Biochemist: This site mixes aromatic rings with charged and polar groups, so a binder has to cover greasy surface while finding partners for the polar atoms it takes out of water. The target is a peptidase A2 domain-containing protein from Mytilus, possibly just one domain of it.

Target sequence: MCRSKQNKFSAQPTKFISATGLNNTKASNLIKIWVANHFGMAMVDSGATISAISADFYYANLQKTVPLEKAYLLATGASGATLRAIGQIHVTIEIGRLSMEQTFQVFENFRHSIILGLDFLDQQKARLNFDDKTLVLQSGITEVPLTNGEK

Starting minibinder, 83 residues: QKPVNLLEFMTNKEIEDLLESIEDGDFSEEEKEMVLWRGEKMSLEEVKERLRQYLERLKKYGPSDNLKENIKAYKIILKSKLQ

A model of the two together, with the target as the first chain:
Amino acid sequence: MCRSKQNKFSAQPTKFISATGLNNTKASNLIKIWVANHFGMAMVDSGATISAISADFYYANLQKTVPLEKAYLLATGASGATLRAIGQIHVTIEIGRLSMEQTFQVFENFRHSIILGLDFLDQQKARLNFDDKTLVLQSGITEVPLTNGEK
Amino acid sequence: QKPVNLLEFMTNKEIEDLLESIEDGDFSEEEKEMVLWRGEKMSLEEVKERLRQYLERLKKYGPSDNLKENIKAYKIILKSKLQ
């Protein structure tokens, strides 16, 4: 019995993904942020390799002022399902008194409106301080509370 | 120019009455400071217009967590500018 021929690699523009850290363990992992002129809650997720925004948040708040650029990105959700980004956006976000530019991939069928992943955490030299329940940014210049979303 | 959204028929009085009926945000002192800091960059008229847009969406589509958070945040900013 011959093995079928495998297609080892074609040139594939798809970024790797493994967003298996999308969990609801009710840990204190939410922060309040501004995304452009809109206030929101973002989940800080060190298990996500990319930062993402729900399509619902995008269309409700951003579509008139922020263009949706083409993106071909596949992500793996917590259940192992493959998610395809409908596009990407580049926006100014504000956390505490820090203002920064962030790229978000936009996905449909997303439980959380905003996820800040490893791309954000690396760029901002972030630390999660579990003793104090804070997100520390810019090597300590700014600290903001992590909450569980109840208040 | 784009056509005016017909859902913007609410008067200033109707908006003020609706804001009075909405709970204030239960924001920590740090969260209030973050919101007020952002609001210092906005004029009173910009804040009113943003609130009007959120309240129109609330009336047309009903509540959502994101919509409630934005209304609470802009209400804090508005109150600070009216002092």
């Amino acid at each position: 019995m011959c093995r079928s021929k495998q297609n080892k690699f074609s040139a594939q523009p798809t970024k790797f993904i493994s967003a298996t850290g999308l969990n609801n363990t009710k840990a204190s992992n939410l922060i309040k942020i501004w995304v452009a002129n809109h206030f929101g809650m973002a989940m800080v997720d060190s298990g996500a390799t990319i930062s993402a925004i729900s399509a619902d948040f995008y269309y409700a708040n951003l579509q008139k002022t922020v263009p949706l650029e083409k993106a071909y990105l596949l992500a793996t959700g917590a259940s192992g399902a493959t998610l395809r980004a409908i596009g990407q956006i580049h926006v100014t976000i504000e956390i505490g008194r820090l203002s920064m530019e962030q790229t978000f991939q936009v996905f449909e069928n997303f439980r959380h409106s905003i996820i800040l992943g490893l791309d954000f955490l690396d760029q901002q030299k972030a630390r999660l301080n579990f003793d104090d329940k804070t997100l520390v940014l810019q090597s300590g210049i700014t600290e903001v509370p992590l909450t569980n979303g109840e208040k | 120019q784009k056509p005016v959204n017909l859902l913007e028929f609410m008067t200033n009085k109707e908006i003020e009455d609706l804001l009075e009926s909405i709970e204030d945000g239960d924001f920590s002192e740090e969260e209030k400071e973050m919101v007020l800091w952002r609001g210092e960059k906005m004029s009173l008229e910009e804040v009113k217009e943003r609130l009007r847009q959120y309240l129109e969406r609330l009336k047309k589509y009903g509540p959502s967590d994101n919509l409630k958070e934005n209304i609470k945040a802009y209400k804090i900013i508005l109150k600070s500018k009216l002092q």

Structural biologist: All structures and binding effects here are predictions from assessing modelled interfaces, and none is measured. Every substitution is in the binder, and each mutant is compared with the parent, the best design up to that point.

Biochemist: What happens with Asp26Val in a loop, plus Met34His, Val35Asp and Arg38Ile in helix 2?

Structural biologist: Predicted affinity is much lower. In the parent, Met34 and Val35 cover target Trp34 and Phe39, Arg38 pairs with target Glu94, and Asp26 touches target Lys151. The mutant has no reliable placement, but putting polar groups against those rings while removing a salt bridge is plausibly costly.

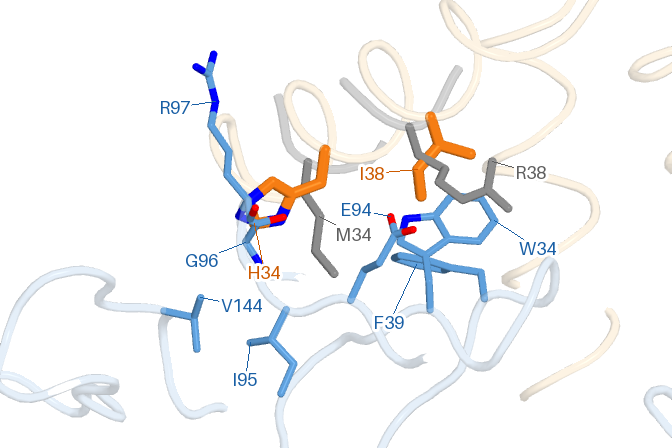
Met34His and Arg38Ile are overlaid on the parent's pose near target Trp34, Phe39 and Glu94, with old side chains gray, new ones orange and target residues blue. Throughout, dashed lines are the polar contacts of just the one model drawn; the text goes by what most predictions agree on, which may be fewer bonds.

Biochemist: And Asp26Glu, Tyr54Phe, Glu69Ile and Tyr74Phe?

Structural biologist: They lower predicted affinity. The parent's Tyr54, in helix 3, hydrogen-bonds to target His38. In helix 4, Tyr74 bonds to the backbone of target Asn37 and Glu69 pairs with target Lys32. Losing both hydroxyls and the charge may explain the drop, though the mutant's pose is uncertain.

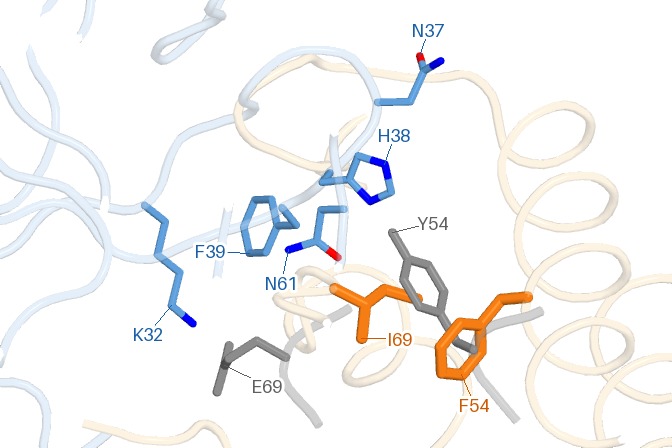
Tyr54Phe and Glu69Ile are overlaid on the parent's pose beside target Lys32, His38 and Phe39.

Biochemist: What about Glu31Asp, Glu33Asp, Arg38Asn and Glu69Pro?

Structural biologist: This mutant has far lower predicted affinity. The original residues form salt bridges with target Lys32, Arg97, Glu94 and Lys32 again, respectively. No clear binding mode emerges, but the shorter side chains may fail to reach, and proline may distort helix 4.

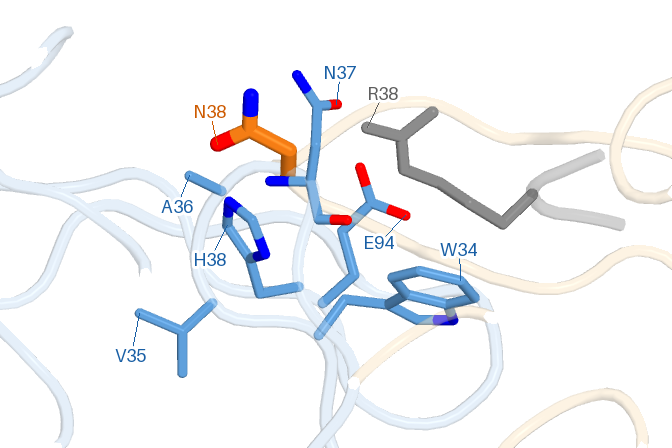
Arg38Asn is placed on the parent's pose near target Trp34, Asn37 and Glu94.

Biochemist: How do Met34Lys, Trp37Lys, Leu55Glu and Lys59Glu fare?

Structural biologist: Predicted affinity falls sharply. Binder Met34 normally lies in a hydrophobic patch that probably suits lysine poorly, and Trp37 rests against target Arg97. Leu55 and Lys59 in helix 3 make no lasting target contact, so any effect there may be indirect. The mutant cannot be placed with confidence.

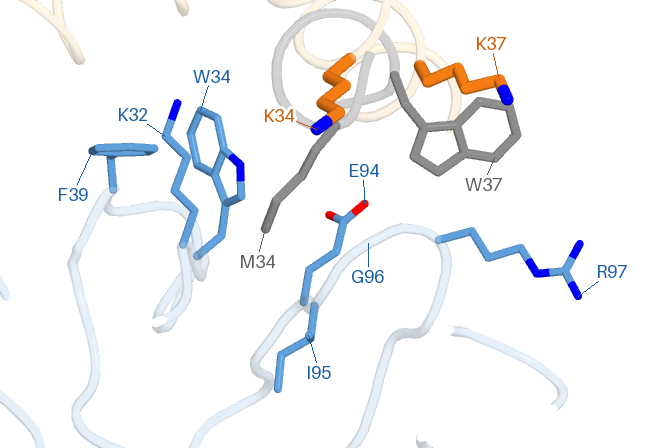
Met34Lys and Trp37Lys are shown with target Trp34, Phe39 and Arg97.

Biochemist: What follows from Tyr54Asp, Arg57Ile, Glu69Pro and Ile77Asn?

Structural biologist: Lower predicted affinity. The parent's Arg57 hydrogen-bonds to target Asn61 and the backbone of target Ala60, which an isoleucine side chain cannot do. Ile77 leans on target Trp34, where asparagine offers less nonpolar surface. The Tyr54 ring and Glu69 charge go too, and with the pose unresolved, no single cause stands out.

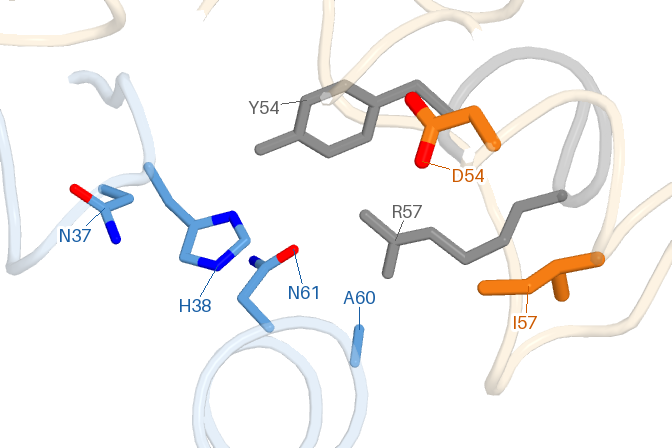
Arg57Ile and Tyr54Asp are overlaid on the parent's pose near target His38, Ala60 and Asn61.

Biochemist: And Phe27Met, Glu33Lys, Glu69Phe and Tyr74Phe?

Structural biologist: Affinity is predicted to be lower. The parent's loop residue Phe27 touches target Phe39, and Glu33 pairs with target Arg97, which lysine might repel. The new phenylalanines can supply neither the Glu69 salt bridge nor the Tyr74 hydrogen bond. No dependable pose is available to check that reasoning.

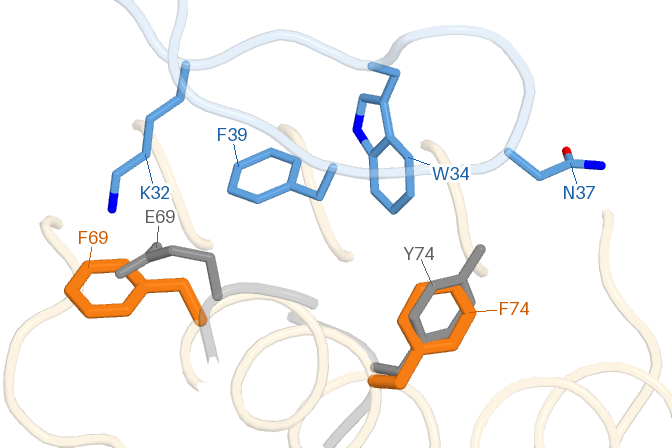
Glu69Phe and Tyr74Phe are placed on the parent's pose with target Lys32, Trp34 and Asn37.

Biochemist: What about Leu19Val, Arg50Met, Asn66Phe and Ala73Phe?

Structural biologist: Predicted affinity is much higher, and this mutant becomes the parent. In helix 4, Phe66 gives up asparagine's hydrogen bonds to target Asn61 and the Phe39 backbone, and lies against target His38, Phe57 and Asn61. Phe73 reaches target Trp34 as well as Phe39. In helix 3, Met50 settles onto target Asn37 and His38, which arginine only grazes. Val19 in helix 1 stays out of steady contact.

Elsewhere, binder Lys41 gains a salt bridge to target Glu94 and Met42 meets target Asn37, while binder Phe27, Glu31 and Met34 each lose some packing. Fuller coverage of the target's rings probably helps, but no one substitution can take the credit.

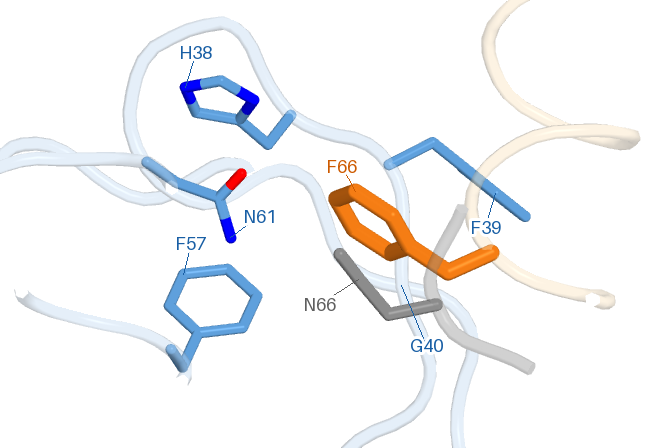
Asn66Phe is shown among target His38, Phe39, Phe57 and Asn61.

Biochemist: From that parent, what do Glu33Asp, Arg57Ala, Phe66Glu and Glu69Ser do?

Structural biologist: They leave predicted affinity far lower. Asp33 scarcely reaches target Arg97, Ala57 loses the hydrogen bond to target Asn61, and binder Lys41 loses its salt bridge. Ser69 still touches target Phe39. Glu66 keeps contact with target Phe57 and bonds to the backbone of target Met41, apparently too little compensation.

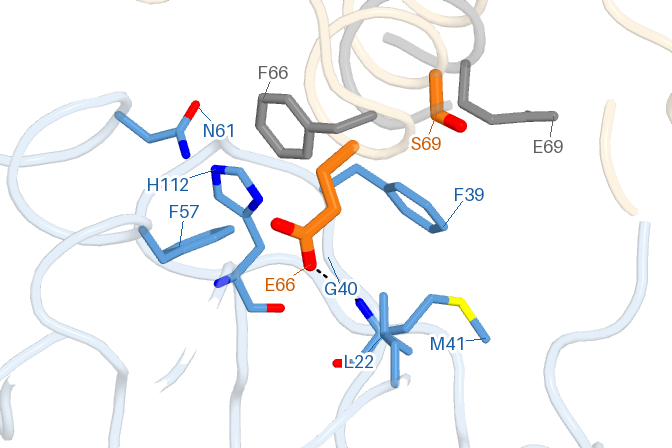
Phe66Glu and Glu69Ser are shown near target Phe39, Met41 and Phe57.

Biochemist: And Glu33Asp with Tyr54Phe, Phe66His and Tyr74Phe?

Structural biologist: Again predicted affinity is much lower. The binder sits differently, with His66 hydrogen-bonding to target Trp34 and Glu94. Phe54 leaves target His38, and Asp33 and Phe74 have no stable partners. The tyrosine hydroxyls may help set the orientation, although their effect is not isolated.

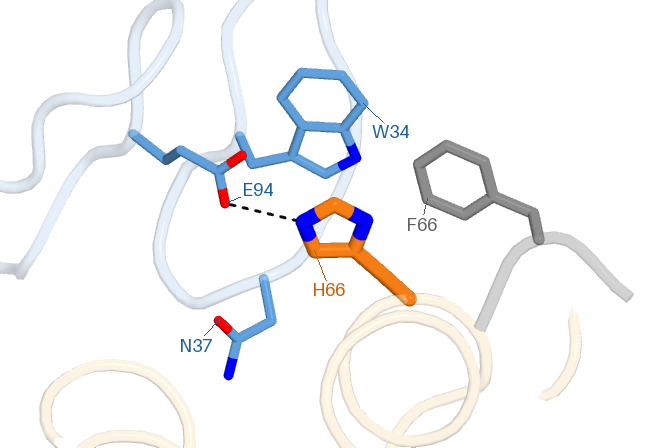
Phe66His is shown near target Trp34, Asn37 and Glu94, with the parent overlaid on the new pose.

Biochemist: How about Met42Ser, Tyr54Leu, Phe73Val and Tyr74Gln?

Structural biologist: The prediction is far lower affinity. The substitutions remove the binder rings covering target His38, Trp34 and Phe39, and shorten the loop residue touching target Asn37. Lost packing is a reasonable guess, given that the mutant has no trustworthy pose.

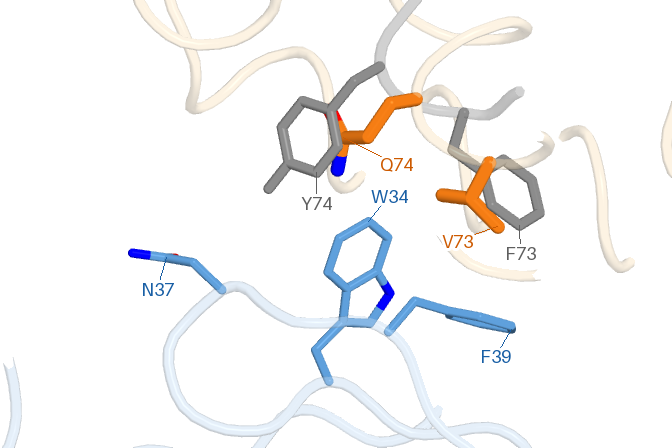
Phe73Val and Tyr74Gln are shown with target Trp34, Asn37 and Phe39.

Biochemist: What happens with Glu23Asp, Trp37Phe, Asp65Glu and Lys68Glu?

Structural biologist: Predicted affinity is higher, and all four pass into the new parent. Unlike aspartate, the longer Glu65 in helix 4 reaches target Lys151 and forms a salt bridge. Phe37 trades tryptophan's hydrogen bond to target Glu94 for packing and stays against target Arg97. Binder positions 23 and 68 lack persistent contacts before and after. The new charge pair is a plausible contributor.

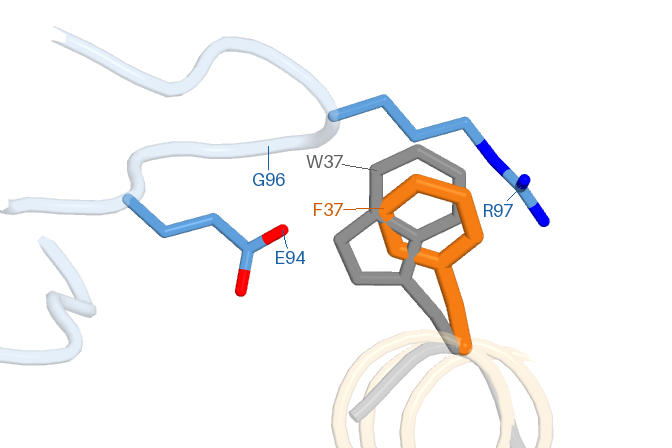
Trp37Phe is shown beside target Glu94, Gly96 and Arg97.

Biochemist: And Tyr54Gln, Arg57Val, Phe66Gly and Asn70Trp?

Structural biologist: That set lowers predicted affinity greatly. The parent's Asn70 lies against target Phe39 and bonds to its backbone, where tryptophan may be too bulky. The other substitutions remove groups that engage target His38, Phe57 and Asn61, and glycine may loosen the helix. How this mutant would sit is unclear.

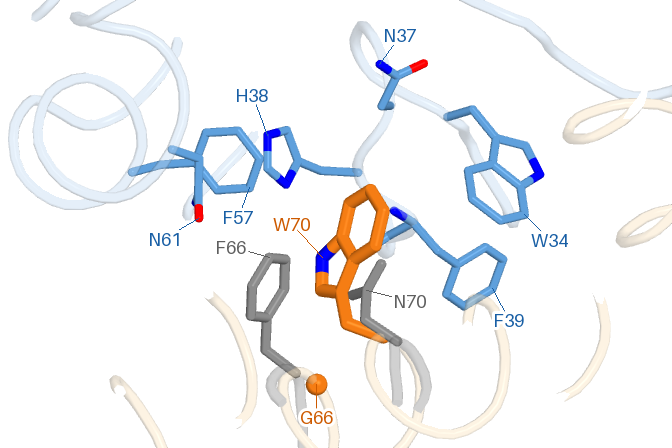
Asn70Trp and Phe66Gly are overlaid on the parent's pose near target His38, Phe39 and Phe57.

Biochemist: What about Glu31Ile, Arg38Leu, Arg57Gln and Asn70Gln?

Structural biologist: Much lower affinity is predicted. The parent's Arg38 rests on target Trp34, hydrogen-bonds to target Asn37 and the Ala36 backbone, and pairs with target Glu94. Leucine could mimic only the packing. Ile31 cannot form a salt bridge with target Lys32, and the glutamines may misplace their hydrogen bonds, though no convincing pose shows this.

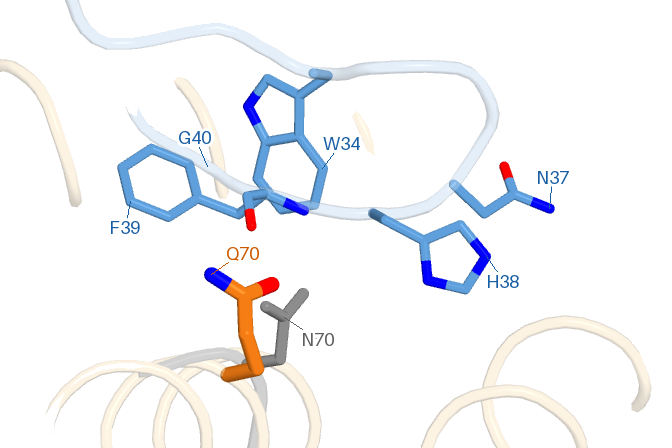
Asn70Gln is placed on the parent's pose near target His38, Phe39 and Gly40.

Biochemist: How do Phe37Asp, Arg38Lys, Phe66Met and Tyr74Thr fare?

Structural biologist: Predicted affinity drops steeply. Asp37 gains a salt bridge to target Arg97, and Lys38 keeps arginine's partners except the target Ala36 backbone. However, Met66 shifts to target Phe39, Gly40 and Met41, Thr74 loses steady contact, and binder Lys41 loses its salt bridge. The new charge pair seems unable to offset the missing rings.

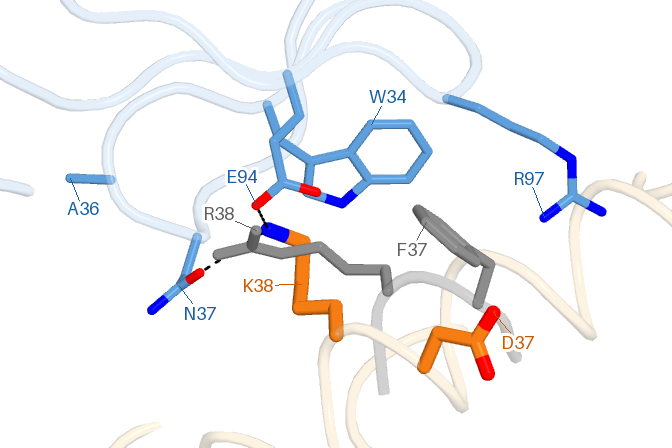
Arg38Lys and Phe37Asp are shown with target Trp34, Asn37, Glu94 and Arg97.

Biochemist: And Met50Tyr, Glu65Asn, Phe66Asn and Glu69Ile?

Structural biologist: Predicted affinity ends up far lower. Tyr50 keeps methionine's packing and adds a hydrogen bond to target Asn37. Asn66 bonds to the target Phe39 backbone, and Ile69 touches that same residue. But the Phe66 packing disappears, as do the salt bridges that Glu65 and Glu69 make to target Lys151 in this parent, and those losses probably dominate.

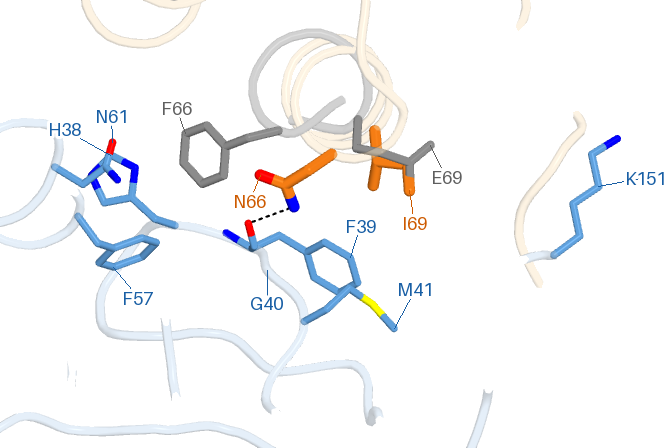
Phe66Asn and Glu69Ile are shown near target Phe39, Phe57 and Lys151.

Biochemist: What do Phe37Gly, Met50Arg, Glu65Asp and Phe73Ala give?

Structural biologist: Much lower predicted affinity. Gly37 and Asp65 disengage, Ala73 keeps target Phe39 but loses Trp34, and Arg50 hydrogen-bonds to target Asn37 but leaves His38. Binder Phe27, Glu31 and Val35 regain some packing, seemingly not enough. Three substitutions restore starting residues, which fits the earlier gains without separating their causes.

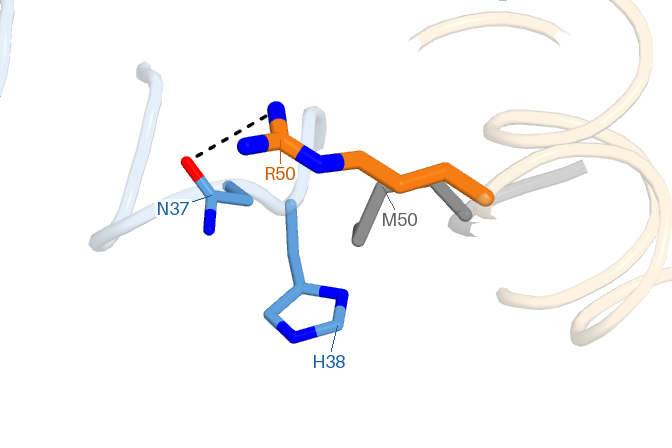
Met50Arg is shown beside target Asn37 and His38.

Biochemist: What about Glu65Gln, Phe66Leu, Asn70Met and Tyr74Thr?

Structural biologist: These make predicted affinity far lower. Along helix 4, glutamine lacks the charge to pair with target Lys151, leucine offers no ring to target Phe57, and the side chains that bond to the target backbone at Phe39 and Asn37 are gone. These are likely causes, but the mutant's position is undetermined.

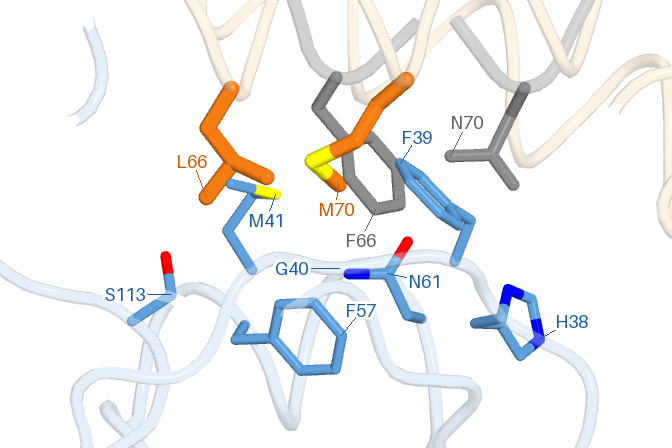
Asn70Met and Phe66Leu are shown with target His38, Phe39, Phe57 and Asn61.

Biochemist: Which design is best overall?

Structural biologist: The one carrying Leu19Val, Arg50Met, Asn66Phe and Ala73Phe together with Glu23Asp, Trp37Phe, Asp65Glu and Lys68Glu. Its predicted affinity is much higher than the starting design's, and its interface is modelled with confidence.

Its sequence: QKPVNLLEFMTNKEIEDLVESIDDGDFSEEEKEMVLFRGEKMSLEEVKEMLRQYLERLKKYGPSEFLEENIKFYKIILKSKLQ

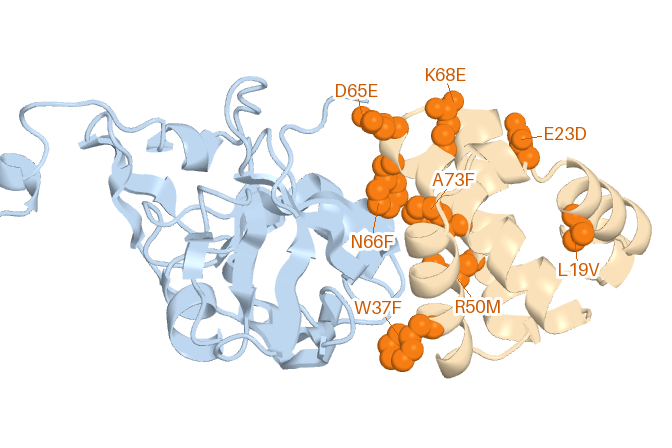
The final complex shows the target in pale blue and the binder in pale orange, with side chains that differ from the start as orange spheres.

Biochemist: So what does this target want from a binder?

Structural biologist: The predictions favor large nonpolar side chains over its rings: binder Phe66 against target His38 and Phe57, Phe73 across target Trp34 and Phe39, and Met34, Val35 and Met50 alongside. They also favor hydrogen bonds from binder Tyr54 to target His38, from Arg57 to target Ala60 and Asn61, and from Asn70 and Tyr74 to the target backbone. The target's charges are met by binder Arg38 and Lys41 at Glu94, Glu31 at Lys32, and Glu65 and Glu69 at Lys151, while binder Phe37 lies against target Glu94 and Arg97.

Because the substitutions come in groups, each position's role remains an inference. Still, the predictions argue against shrinking the phenylalanines, removing the tyrosine hydroxyls, putting charges on the hydrophobic patch, shortening or neutralizing salt-bridge partners, and placing proline or glycine in the contact helices.